The starting design was a 112-residue nanobody (VHH), modelled against a DUF2288 domain-containing protein from an unclassified cyanobacterium. Every structure and outcome here came from computation, not from an assay.

Target sequence: MSDLKTQLQEQIAEIDWKDLIPHAQRDVIIVVHDNLDLIEVANAIALNDTKTIENLISEQLIQKPNTEQLSQWNSQPTTQFQTVIVQPFVLIKNCQ

Starting nanobody: EVQLVESGGGLVQAGGSLRLSCVASGITDGILFMAWYRQPPGNERDWVATILGPLPFYADSVKGRFTVSRDNAKNTLYLQMNSLEPEDTATYYCWDSDNEIWGQGTLVTVSS

This is the structural model for those sequences.
């Protein structure tokens, strides 16, 4: 594991949606599909891996929160997410 | 070597529009992660908008009025600014995440 991946792994935290709301209000949340490794996505953004990130976006495997997701999570604010920061972005993945 | 050059600033009346450009010379893999910031006179530099690939992100103060976009064929990041207000008066800077560099800035003055 690279030094960057190790640093990202150390940042992972499980955060309730209620504590993520300020980040959603600042429009910095990126939702990562449940089947993806959160650290691999964070690493790709941090290393400017254009092809990987463009493909993930085009396949809707990473995306901004949509209206339906926000409504659902706002109604259940204790929903937990794995969370990592690649400034200014806050990457979240639903806990499984 | 990557260099960022902003252009398109100027004097515009409130309610008007401007489009800023940031040419990123030396980029070979296209624009992935770049941003616009602005520094109002006498104030600190504030975040305005960020692009991650095709995904745009905006500060609350500009959401709905500004649009960030890219043209990878021209290695250019754009900021379309509509419904400009005097509070938008600032020097606008382009920032590139990969090289952690700033442009020299382009001044936007919005008169009432």
């Amino acid at each position: 594991m690279s030094d960057l991946k190790t640093q990202l792994q150390e940042q992972i935290a499980e955060i309730d949606w209620k504590d993520l709301i300020p980040h959603a209000q600042r429009d910095v949340i990126i939702v990562v599909h449940d089947n993806l490794d959160l650290i691999e996505v964070a690493n790709a953004i941090a290393l400017n891996d254009t092809k990987t990130i463009e493909n993930l976006i085009s396949e809707q495997l990473i995306q901004k929160p949509n209206t339906e997701q926000l409504s659902q999570w706002n109604s259940q604010p204790t929903t937990q997410f794995q969370t990592v920061i690649v400034q200014p972005f806050v990457l979240i993945k639903n806990c499984q | 070597e990557v260099q960022l050059v902003e252009s398109g600033g100027g004097l515009v009346q409130a309610g008007g529009s401007l489009r800023l450009s940031c040419v990123a010379s030396g980029i070979t893999d296209g624009i992935l992660f770049m941003a616009w910031y602005r520094q109002p006179p006498g104030n600190e530099r504030d975040w305005v908008a960020t692009i991650l690939g095709p995904l745009p992100f905006y500060a609350d103060s500009v959401k709905g009025r500004f649009t960030v976009s890219r043209d990878n064929a021209k290695n250019t990041l754009y900021l379309q600014m509509n419904s400009l207000e005097p509070e938008d008066t600032a020097t606008y800077y382009c920032w590139d995440s990969d090289n952690e560099i700033w442009g020299q800035g382009t001044l936007v003055t919005v008169s009432s």

Numbering ran sequentially along each chain, without an antibody scheme. In CDR1, binder L32 lay against target N48, T50 and I53, and binder F33 against target I45, P88 and F89. In CDR2, binder T50 and L52 also met target F89, binder P54 and L55 rested on target I57, and binder F57 touched target D27, V28, I30, K64 and F89. The backbone at binder P56 and Y58 hydrogen-bonded to target K64 and D27, respectively. Binder D98 in CDR3 touched target N48, and framework R70 formed a salt bridge with target E54.

Each candidate was built on the parent sequence, the best design up to that point, and compared with it.

The first candidate swapped P to G at position 56 and S to N at position 97. Binder P56 had a backbone hydrogen bond to target K64, while S97 in CDR3 had no lasting contact. After these swaps, the predicted affinity was much higher, and both entered the parent sequence. G56 kept the bond and N97 stayed clear of the target. Glycine may have relaxed the loop, but neither swap was tried alone and the contacts did not explain the gain.

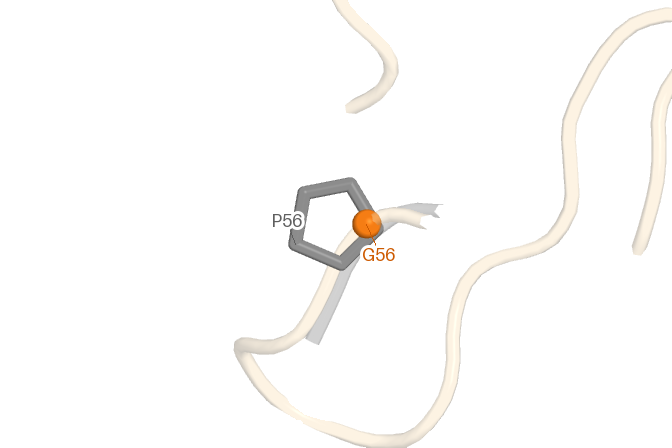
P to G at position 56, with no target residue near enough to draw; close-ups show old side chains in gray, new ones in orange and target residues in blue. These views use one predicted model apiece and draw its polar contacts as dashes; the text goes by what most predictions agree on, which may be fewer bonds.

Next came F to W at position 57, where the binder's ring lay against target D27, I30, K64 and F89. The modelled interface was likely far worse than the parent's. No reliable bound arrangement emerged, perhaps because the larger indole did not fit the space phenylalanine had occupied.

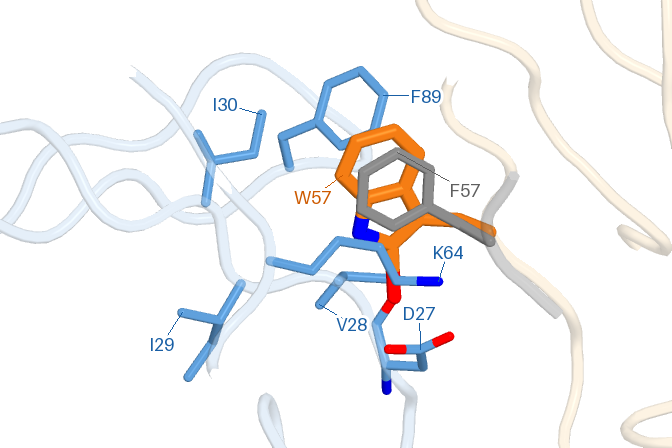
F to W at position 57, with target D27, I30, K64 and F89.

Swapping L to A at position 55 shortened a binder side chain that rested on target I57. This was expected to lower affinity sharply, and the parent stayed. The complex could not be placed with confidence. A methyl group was probably too short to cover that helical isoleucine.

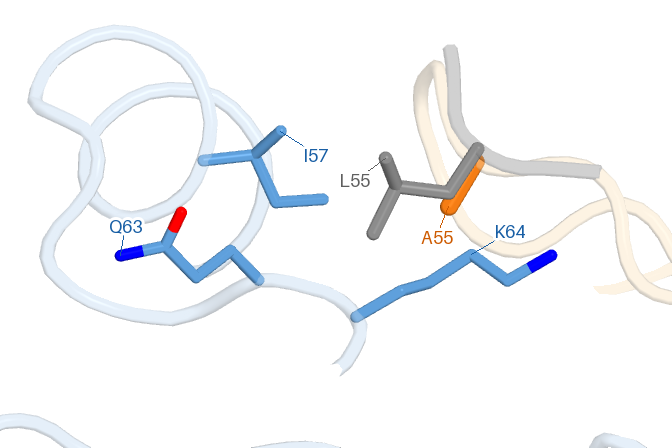
L to A at position 55, overlaid on the parent's pose, near target I57, Q63 and K64.

Another candidate swapped F to L at position 57, replacing the ring beside target D27, I30, K64 and F89. With leucine there, the predicted affinity was much lower. The binding pose was uncertain. Since leucine is also nonpolar, the site seemed to need a particular shape as well as hydrophobicity.

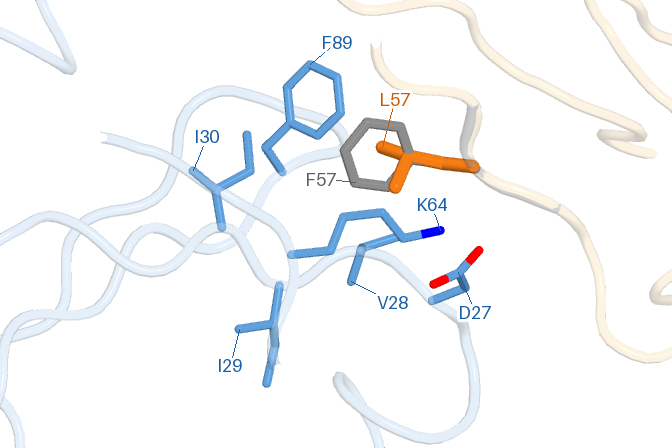
F to L at position 57, overlaid on the parent's pose, among target D27, I30, K64 and F89.

The swap of L to W at position 52 altered a CDR2 residue touching target I53 and F89. The computed interface was likely much poorer than the parent's, with no dependable pose. Tryptophan may have been too bulky for the space between the target's helix and strand.

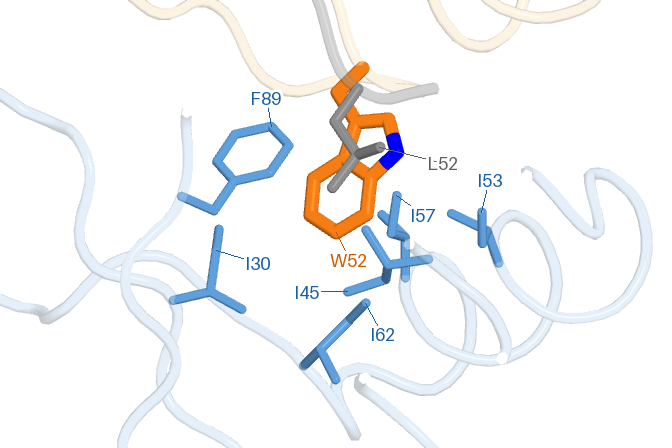
L to W at position 52, with target I45, I53 and F89.

In CDR3, D to Y at position 98 replaced an acid lying against target N48. The swap was expected to raise affinity, and it joined the parent sequence. Y98 touched both L47 and N48 of the target. Its ring plausibly covered more of this loop and avoided the cost of partly burying a charge.

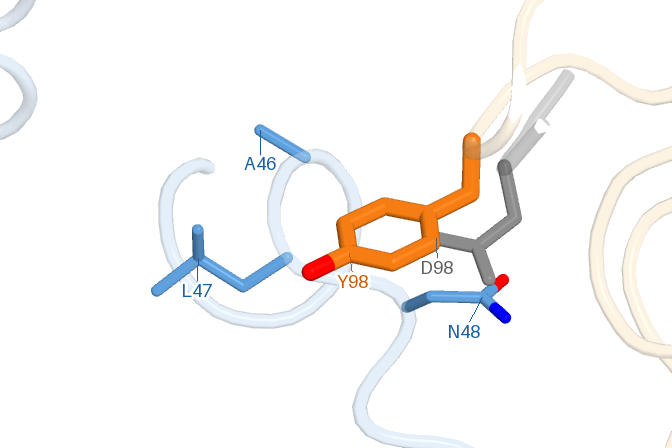
D to Y at position 98, beside target A46, L47 and N48.

Next door, N to R at position 99 changed a binder residue with no consistent target contact. Afterward the predicted affinity was about the same, and the parent kept asparagine. R99 only grazed target N48, suggesting that this position lay at the rim of the interface.

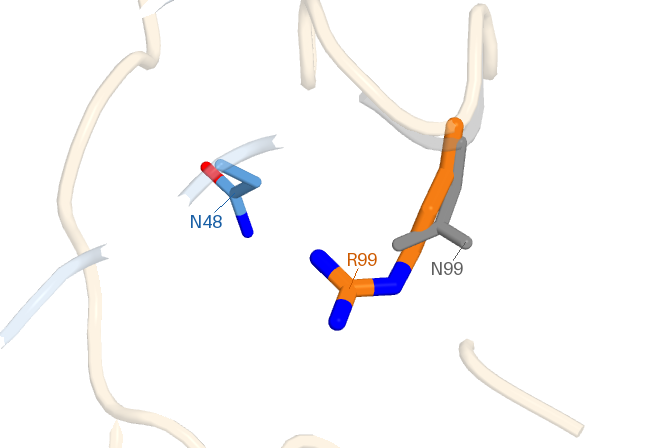
N to R at position 99, near target N48.

F to Q at position 57 put an amide in place of the ring that met target D27, I30, K64 and F89. The modelled interface was likely far weaker than the parent's. Q57 hydrogen-bonded to the backbone of target D27 and touched D27, V28 and F89, but lost I30 and K64. The new bond apparently could not repay the lost packing.

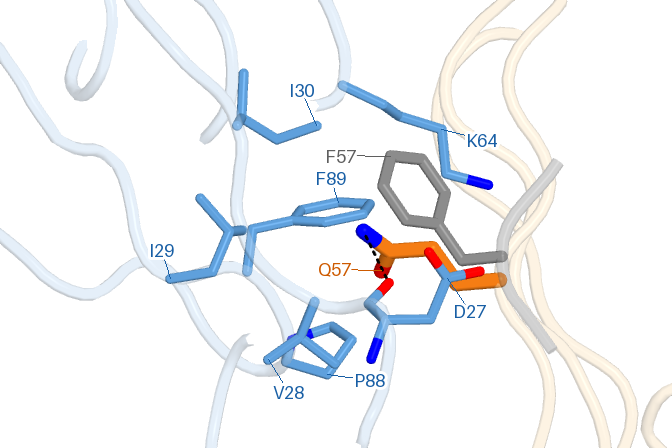
F to Q at position 57, with target D27, V28, I30, K64 and F89.

One candidate combined G to H at position 56 with Y to R at position 98. Binder G56 had bonded to target K64 through its backbone, and Y98 had touched target L47 and N48. The pair was expected to reduce affinity greatly, so neither was kept. H56 retained the backbone bond, while R98 touched only N48. A stiffer CDR2, the missing ring or both could have been responsible.

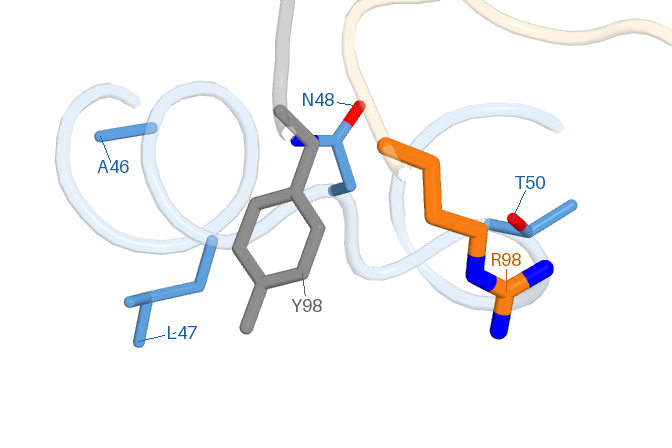
Y to R at position 98, beside target L47, N48 and T50.

L to I at position 52 was paired with F to R at position 57. Binder L52 had contacted target I45, I53 and F89, and F57 had contacted target D27, I30, K64 and F89. After both swaps, the predicted affinity was far lower, and the pose was unresolved. Arginine probably suited the site poorly, like the earlier replacements for F57, though the isoleucine's share was unknown.

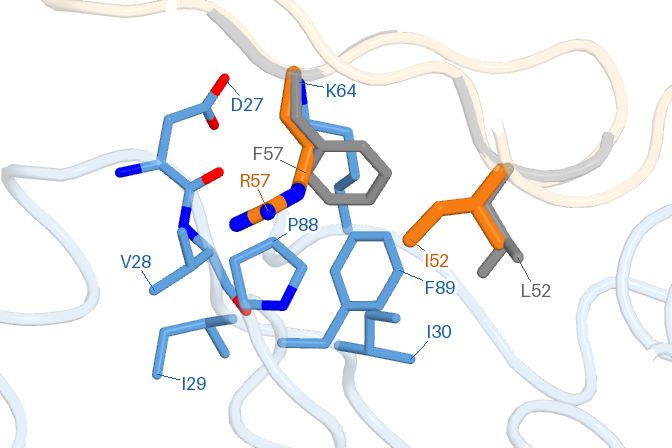
F to R at position 57 and L to I at position 52, overlaid on the parent's pose, with target D27, I30, K64 and F89.

The next candidate swapped L to Y at position 32 and F to Y at position 57. Binder L32 had lain on target N48, T50 and I53, and F57 on its usual four partners. The computed interface was likely much worse than the parent's, and no convincing pose was found. Extra bulk at 32 or a buried hydroxyl at 57 might have interfered, but the two could not be separated.

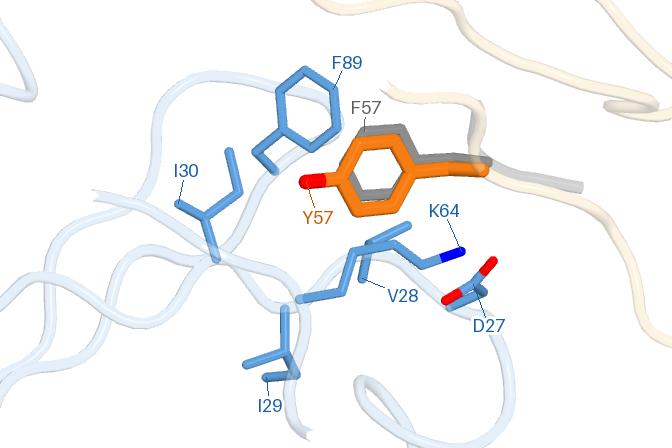
F to Y at position 57, among target D27, I30, K64 and F89.

P to T at position 54 replaced a CDR2 proline resting on target I57. This was expected to increase affinity, and it was carried forward. T54 only brushed I57, so the contacts did not account for the improvement. Removing proline's constraint may have let the loop settle more comfortably.

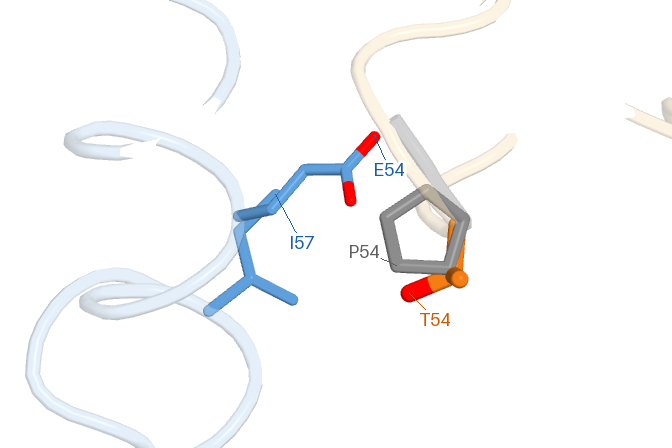
P to T at position 54, near target E54 and I57.

Y to V at position 98 exchanged the ring on target L47 and N48 for a short, branched side chain. With valine, the predicted affinity was much lower than the parent's. V98 touched only N48, which suggested that nonpolar character without tyrosine's reach was insufficient.

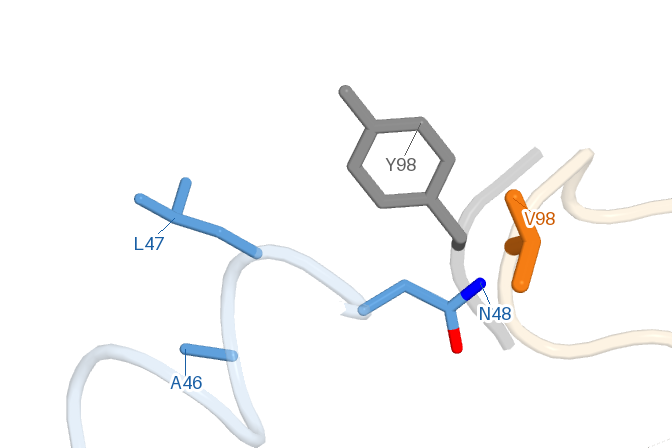
Y to V at position 98, beside target A46, L47 and N48.

L to I at position 55 came together with Y to T at position 98. Binder L55 had touched target I57, and Y98 target L47 and N48. The modelled interface was likely far poorer than the parent's. I55 reached target I57 and K64, binder F57 picked up target V28, and T98 touched and hydrogen-bonded to N48 but lost L47. The valine result made threonine a plausible cause, without clearing the isoleucine.

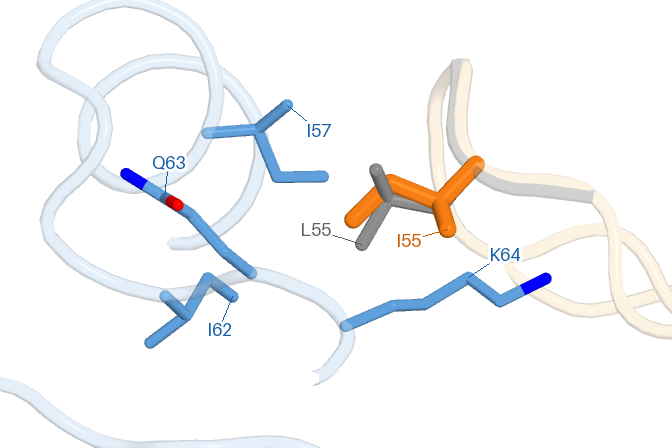
L to I at position 55, with target I57, I62, Q63 and K64.

In CDR1, F to I at position 33 replaced a ring lying on target I45, P88 and F89. The swap was expected to strengthen binding, and it entered the parent sequence. I33 touched only F89, but binder G30 and L32 gained backbone hydrogen bonds to target N48, and L32 reached target I45. Binder R70 lost its salt bridge to target E54, and Y98 lost target L47. The smaller side chain seemed to let CDR1 sit closer, outweighing those losses.

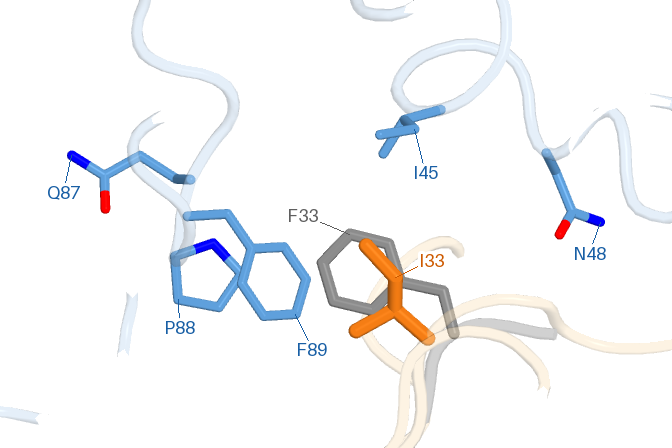
F to I at position 33, with target I45, N48, P88 and F89.

I to V at position 33 trimmed a carbon from the binder residue touching target F89. After this swap, the predicted affinity was essentially unchanged, and isoleucine stayed. V33 still met F89. Binder N97 gained a hydrogen bond to the backbone of target Q87, while Y98 regained target L47 but lost a hydrogen bond to the backbone of target I45. Either small branched residue appeared to fit.

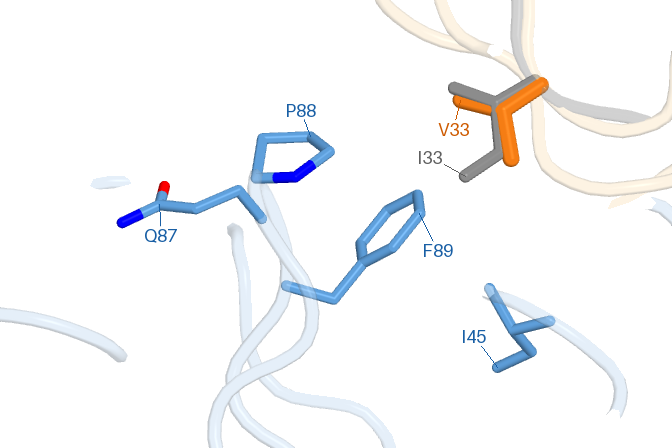
I to V at position 33, with target I45, Q87, P88 and F89.

The best design overall carried F to I at position 33, P to T at 54, P to G at 56, S to N at 97 and D to Y at 98. Its interface was confidently modelled, and its predicted binding was far better than that of the start.

Final sequence: EVQLVESGGGLVQAGGSLRLSCVASGITDGILIMAWYRQPPGNERDWVATILGTLGFYADSVKGRFTVSRDNAKNTLYLQMNSLEPEDTATYYCWDNYNEIWGQGTLVTVSS

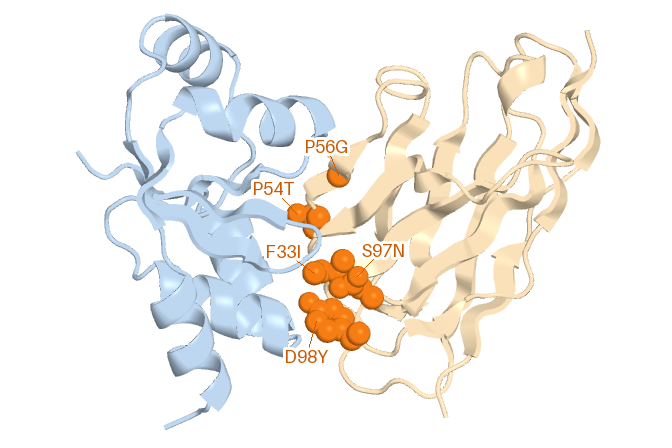
The final complex, with the target in pale blue, the binder in pale orange and side chains differing from the start as orange spheres.

Taken together, the predictions favored a binder that covered the target's nonpolar patch of I30, I45, I53, I57 and F89 with closely fitted side chains. Binder F57 stayed in every favored design, as larger, smaller and polar replacements all fared badly alone. Leucine was retained at binder positions 32, 52 and 55, although only tryptophan at 52 and alanine at 55 were tested singly. Position 33 favored isoleucine or valine against target F89, and position 98 favored tyrosine, which finally lay on target N48 and bonded to the backbone of target I45.

Around that core, the models favored backbone hydrogen bonds from binder D29 to target T50, binder G30 and L32 to target N48, binder G56 to target K64, and binder Y58 to target D27. Threonine was preferred to proline at binder position 54, while G56 and N97 were supported only as a pair. The predictions argued against replacing F57, greatly enlarging L52, shortening L55 or putting a short branched residue in place of Y98.